The starting design is a 65-residue minibinder that sits against a bacterial acetyltransferase, pairing its third strand with a target strand and laying side chains across the neighbouring helix.

Target sequence: MPESFRIREAVPTDAERIAQVLRDAFEEYRGRLDPPSSAHDKTEAVVRRELSDGGAFVAEADGILFGCVFFHPKGDHLYLDRLAVLPSHRGQGVSLRLMEAVEFRARELGQTRVRLSVRLALTSHHAWYARQGYVFHSHGTHAGYTSPTFLVLEKML

Starting design: MNFNFKDITKEEYKKAYEEAKKLAEETGNSMLALIIKVNGELFFVYPDSDIEEVWKEMEEQAKKQ

Computed backbone of the complex, before any changes:
Amino acid sequence: MPESFRIREAVPTDAERIAQVLRDAFEEYRGRLDPPSSAHDKTEAVVRRELSDGGAFVAEADGILFGCVFFHPKGDHLYLDRLAVLPSHRGQGVSLRLMEAVEFRARELGQTRVRLSVRLALTSHHAWYARQGYVFHSHGTHAGYTSPTFLVLEKML
Amino acid sequence: MNFNFKDITKEEYKKAYEEAKKLAEETGNSMLALIIKVNGELFFVYPDSDIEEVWKEMEEQAKKQ
């Protein structure tokens, strides 16, 4: 039986646990992404500021946080950022529920579209987002690079 | 379908669930029936959920302040 878990809005006192989830969930990408992920350097203070800028949802069971996702209103869309699930809790639909929570939030805010960025190098992530209805919007390039390094994907709600 | 708990009656909840379940059966798409927000928590209702138990849990969450 899958463990039951809940999805809830993050509160400021979650910030340290969220920072740890981000660091732990992205550890597998250390040394494999160019540029490196900023997730490795997240602190409580950084997360508190990001929560105040938009918000986040967390996944938890028995007082343990094991997943998170951030969202940021951007005028004509909601930006989904830093979707993360600890390796120990993958394969249980957590990422899907977190994404659906952001889409729920977008509807609450009257936004008709959600955008996110995904590294070009992470091709399995492209297919996963496509199955959820996200389609190509544009390319992006990190500072210091001359060719695209990520895709921007968009879902119309 | 997406709701805030304060905006839906139990009768409306049951009706929305049955409509979503029927659609899932007709299309072969059996994922999620409903999402309902209750005091910051999201409740995800599936075609095979015990919808009476979920409603009870939502009522309990609604009492938290």

Every structure and binding outcome described here comes from computation rather than experiment.

The binder's Gly40 and Leu42 form backbone hydrogen bonds with target Glu9 and Ile7, respectively. Binder Asn2, Ile35, Lys37 and Leu42 gather around target Phe104, while binder Phe44 rests on target Ile7 and Arg97. Salt bridges flank this patch, joining binder Glu41 to target Arg6 and binder Lys37 to target Glu9 and Glu108. Each mutant is made from, and compared with, the best design so far, called the template.

## Mutant 1: E41K

The E41K substitution is predicted to leave the binder far less able to bind the target. Glu41, on the binder's third strand, pairs with target Arg6, whereas the mutant cannot be placed reliably. Putting a positive charge beside that arginine probably turns attraction into repulsion.

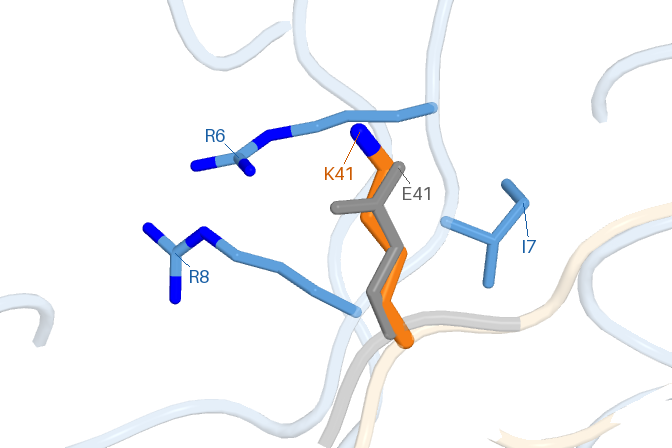
E41K is overlaid on the template's pose near target Arg6, Ile7 and Arg8, with the old side chain gray, the new one orange and target residues blue. Throughout, dashed lines are the polar contacts of just the one model drawn; the text counts only contacts that most of the models share.

## Mutant 2: I8M

The I8M mutant's predicted affinity is roughly maintained. Neither isoleucine nor methionine at this binder loop position makes lasting contact with the target, and the template is unchanged.

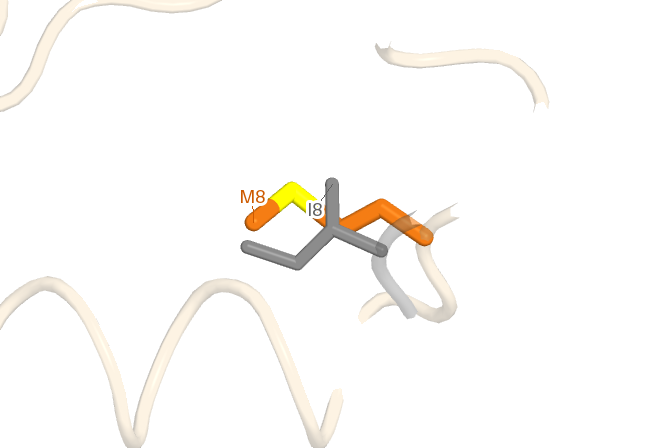
I8M is shown with no target residue close enough to draw.

## Mutant 3: F44D

The binder is altered by F44D, and its modelled grip is greatly loosened. The third-strand phenylalanine covers target Ile7 and Arg97; with aspartate, no dependable complex emerges. A carboxylate could in principle pair with arginine, but it seems a poor replacement for a broad nonpolar ring beside isoleucine.

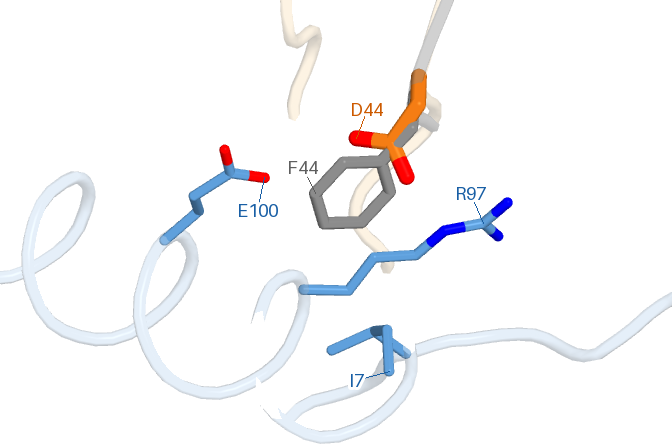
F44D is overlaid on the template's pose beside target Ile7, Arg97 and Glu100.

## Mutant 4: F44M

Computed binding after F44M is far worse than that of the template. Methionine keeps the position hydrophobic, yet the mutant finds no convincing fit. This suggests that target Ile7 and Arg97 need the ring's flat, rigid shape as well as its nonpolar character.

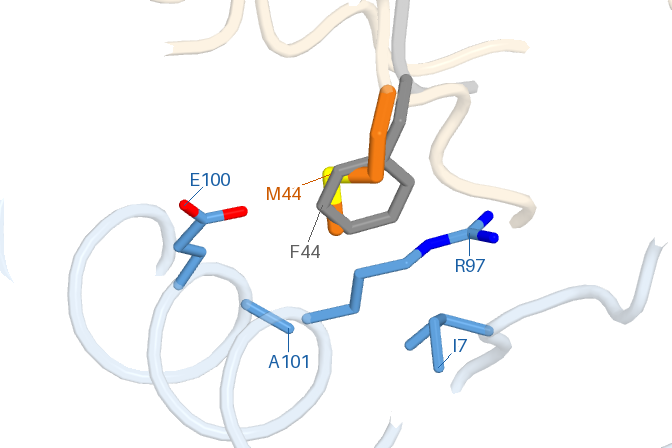
F44M appears with target Ile7, Arg97, Glu100 and Ala101.

## Mutant 5: K37I

Due to K37I, the predicted interaction is severely undermined. Lys37, on the binder's second strand, lies against target Phe104 and reaches Glu9 and Glu108 with its charge. Isoleucine is shorter and neutral, so losing those salt bridges may explain why the mutant has no settled position.

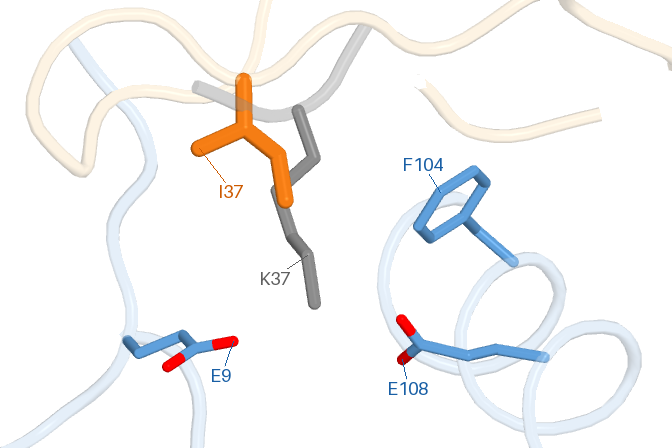
K37I is shown among target Glu9, Phe104 and Glu108.

## Mutant 6: K37R, G40R, Y46P and Q61F

Together, K37R, G40R, Y46P and Q61F are expected to leave the binder better able to bind. Binder Arg37 retains the lysine's contacts. In the adjoining loop, Arg40 keeps the backbone hydrogen bond to target Glu9 and adds packing against Glu9 and Val11 that glycine did not supply.

Binder Pro46 gives up the tyrosine's hydrogen bond to target Arg97 and only grazes it, while Phe61 in the second helix, like the glutamine before it, just brushes target Arg6. Binder Met31 also gains contact with target Leu96. The added packing may outweigh the loss, but no single substitution can be credited from this mutant. All four pass into the new template.

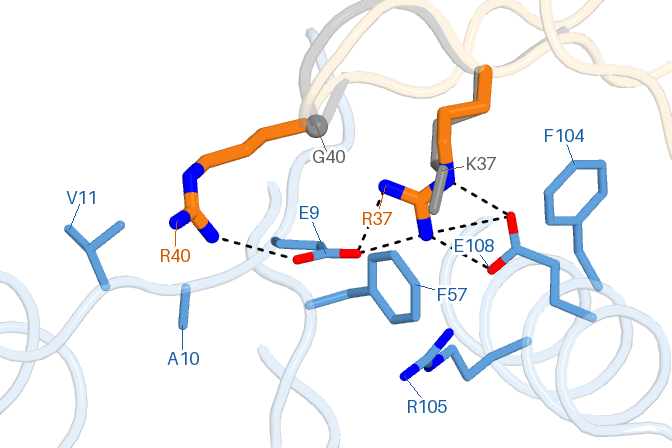
K37R and G40R appear with target residues including Glu9, Val11, Phe104 and Glu108.

## Mutant 7: A33P

The A33P mutant's computed affinity increases greatly. Ala33, in a binder loop, hardly reaches target Arg97, whereas proline settles against target Glu100. Elsewhere, binder Met31 leaves target Leu96, and binder Arg37 loses its salt bridge to target Glu9. These contacts alone do not explain so large a gain; proline may also hold the loop in a favourable shape. A33P is carried forward.

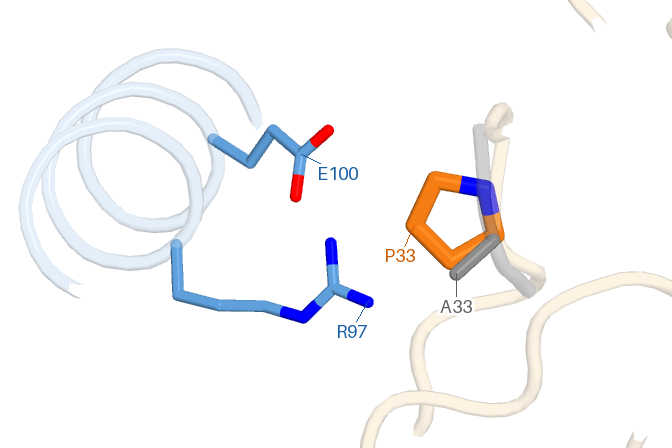
A33P is shown beside target Arg97 and Glu100.

## Mutant 8: N2S, R37M, E41Y and F44H

The binder receives N2S, R37M, E41Y and F44H, and its predicted grip slackens sharply. In the template, first-strand Asn2 hydrogen-bonds to the backbone of target Phe104, Arg37 and Glu41 pair with target Glu108 and Arg6, and Phe44 covers target Ile7 and Arg97. The mutant shortens the first side chain, removes both charges and makes the ring smaller and more polar. No reliable complex results, and the damage cannot be apportioned.

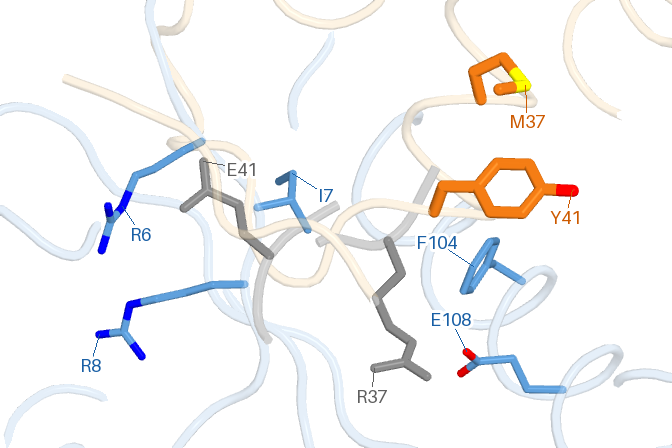
R37M and E41Y are overlaid on the template's pose near target Arg6, Ile7, Arg8, Phe104 and Glu108.

## Mutant 9: E41K

Modelled binding after E41K is worse than that of the current template. This time the binder stays in place, with lysine still lying against target Arg6, but like charges replace the salt bridge. Because the packing survives, charge is the likely cause, and the improved template may cushion the loss.

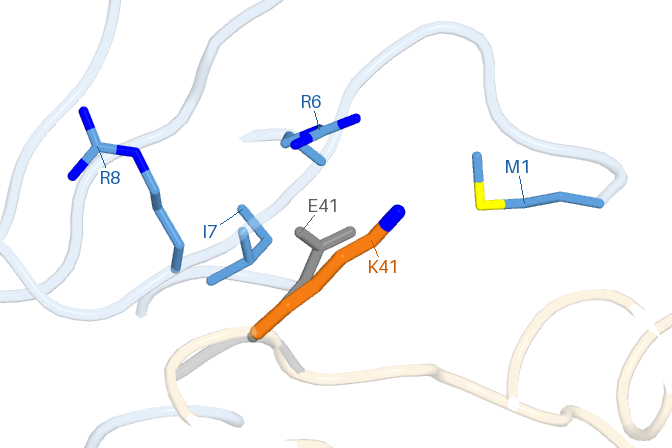
E41K appears with target Met1, Arg6, Ile7 and Arg8.

## Mutant 10: P33K

With P33K, the predicted strength of the interaction is essentially undisturbed. Binder Lys33 touches target Arg97 and Glu100 and forms a salt bridge with the latter. However, its charge lies near that of Arg97, and binder Ile35 loses contact with Glu100. The gains and costs plausibly cancel, and the template keeps proline.

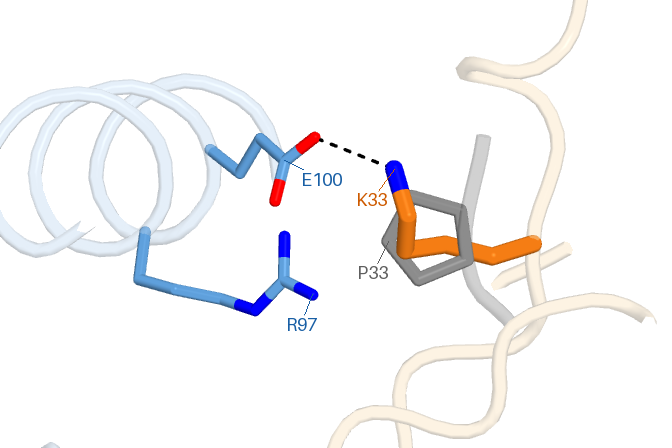
P33K is shown next to target Arg97 and Glu100.

## Mutant 11: F3V, I35L, R40Y and S49L

The combination of F3V, I35L, R40Y and S49L is predicted to leave the binder much less able to bind. In the template, Ile35 rests on target Glu100 and Phe104, and Arg40 on target Glu9 and Val11. Binder Phe3 only skims Phe104, and loop residue Ser49 has no regular target partner. The mutant's placement is uncertain. Altered shape at position 35 and lost charge at 40 are possible causes, though effects on the binder's own fold cannot be excluded.

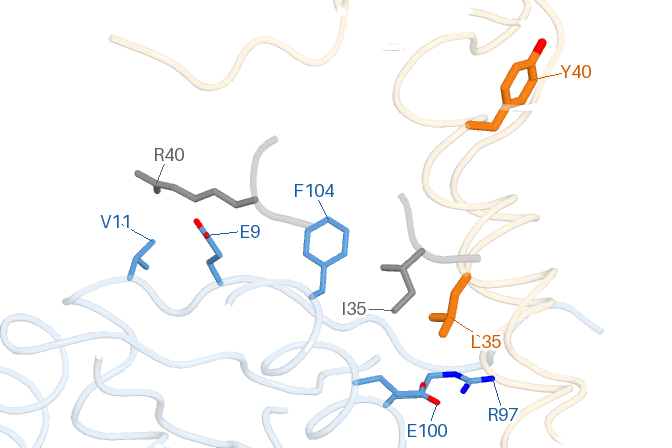
I35L and R40Y are overlaid on the template's pose with target Glu9, Val11, Arg97, Glu100 and Phe104.

## Mutant 12: R37K

The R37K mutant's predicted affinity decreases. Lysine keeps the contact with target Phe104 and the salt bridge to Glu108, and even adds one to Glu9, but no longer packs against Glu108. The contacts do not clearly explain the decline, although arginine's broad, planar end may fit this surface better. The reversion isolates a preference for arginine in this template.

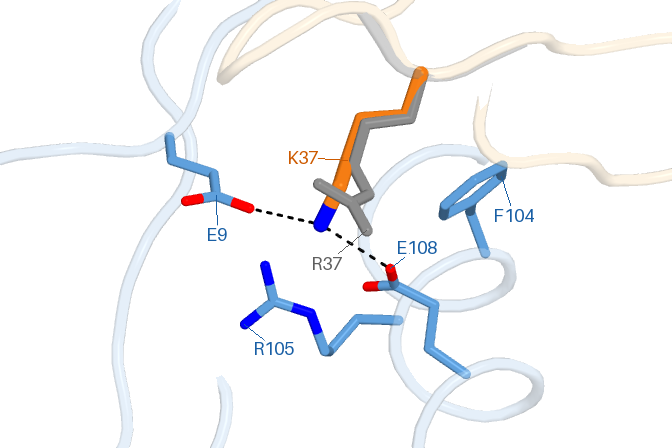
R37K appears among target Glu9, Phe104, Arg105 and Glu108.

## Mutant 13: D48S

The binder is altered by D48S, and its computed grip stays about as it was. Neither side chain at this loop position engages the target consistently, so its charge appears to matter little. The template retains aspartate.

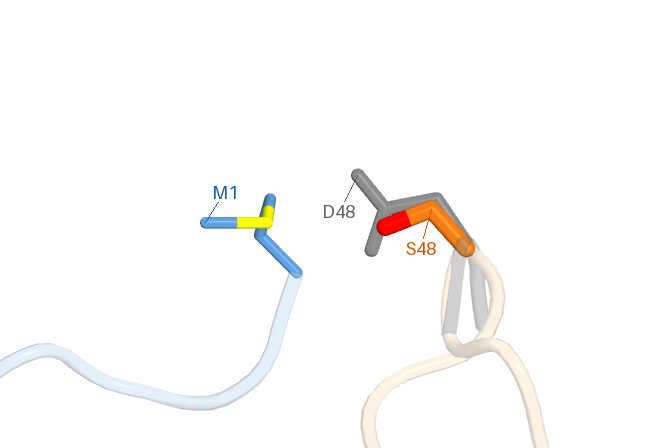
D48S is shown with target Met1.

## Mutant 14: F44Q

Predicted binding after F44Q falls far below that of the template. No trustworthy arrangement is found once the ring over target Ile7 and Arg97 is gone. Glutamine's flexible, polar side chain presumably cannot provide the same cover.

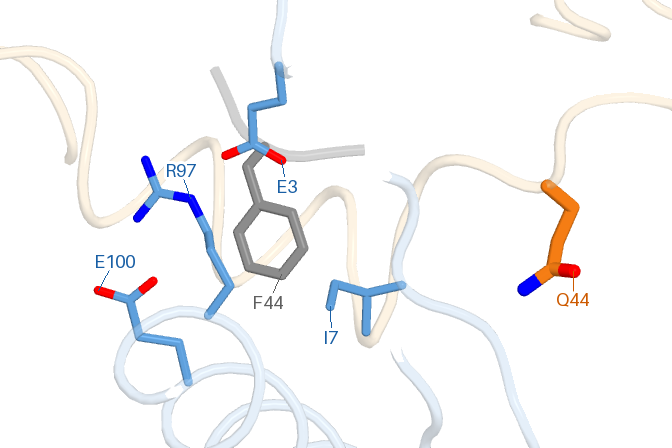
F44Q is overlaid on the template's pose near target Glu3, Ile7, Arg97 and Glu100.

## Mutant 15: N4H

Due to N4H, the modelled interaction is reinforced. Asn4, on the binder's first strand, has no stable target contact, whereas histidine hydrogen-bonds to target Glu108. Binder Arg37 regains its salt bridge to target Glu9 while ceasing to pack against Glu108, and binder Arg40 loses its packing against Glu9. Histidine's longer reach probably helps the binder engage both glutamates at once. N4H joins the template.

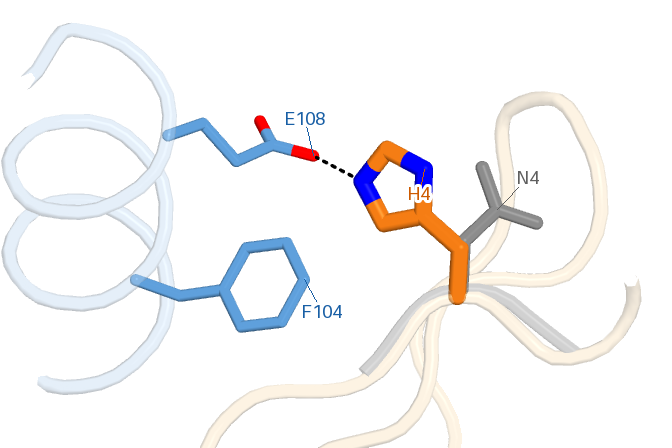
N4H appears beside target Phe104 and Glu108.

## Mutant 16: F44E

The F44E substitution is expected to leave the binder far less able to bind. Glutamate is longer than aspartate, but it too yields no credible complex. Any attraction to target Arg97 apparently cannot repay the loss of aromatic packing there and on Ile7.

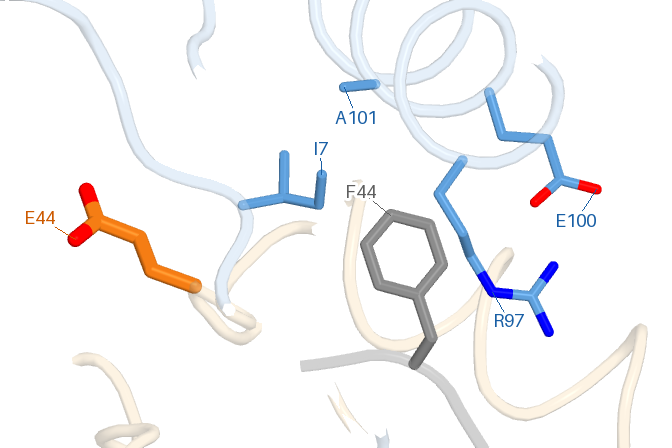
F44E is overlaid on the template's pose with target Ile7, Arg97, Glu100 and Ala101.

## The resulting design

The best design carries N4H, A33P, K37R, G40R, Y46P and Q61F. Its interface is modelled with confidence, and it is predicted to bind far better than the starting design.

Final sequence: MNFHFKDITKEEYKKAYEEAKKLAEETGNSMLPLIIRVNRELFFVPPDSDIEEVWKEMEEFAKKQ

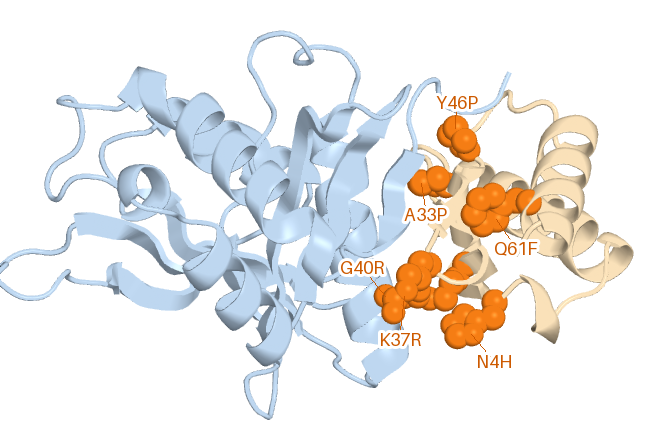
The whole final complex shows the target in pale blue and the binder in pale orange, with side chains that differ from the start as orange spheres.

The predictions favour a binder that pairs its backbone with target Glu9 and Ile7 through positions 40 and 42, and surrounds target Phe104 with Asn2, Ile35, Arg37 and Leu42. Binder position 44 is best served by phenylalanine, 41 by an acid facing target Arg6, and 37 by a long positive side chain, preferably arginine, between target Glu9 and Glu108.

They also favour histidine at binder position 4, reaching target Glu108, and proline or lysine at 33, against target Glu100. Binder Arg40 forms a salt bridge with target Glu9 and touches Val11 in the final model, though its contribution is never isolated. The substitutions tried at positions 8 and 48 offer little. The changes to avoid, on these predictions, are a positive charge at 41, a short neutral side chain at 37, and an acidic, polar or flexible replacement for the ring at 44.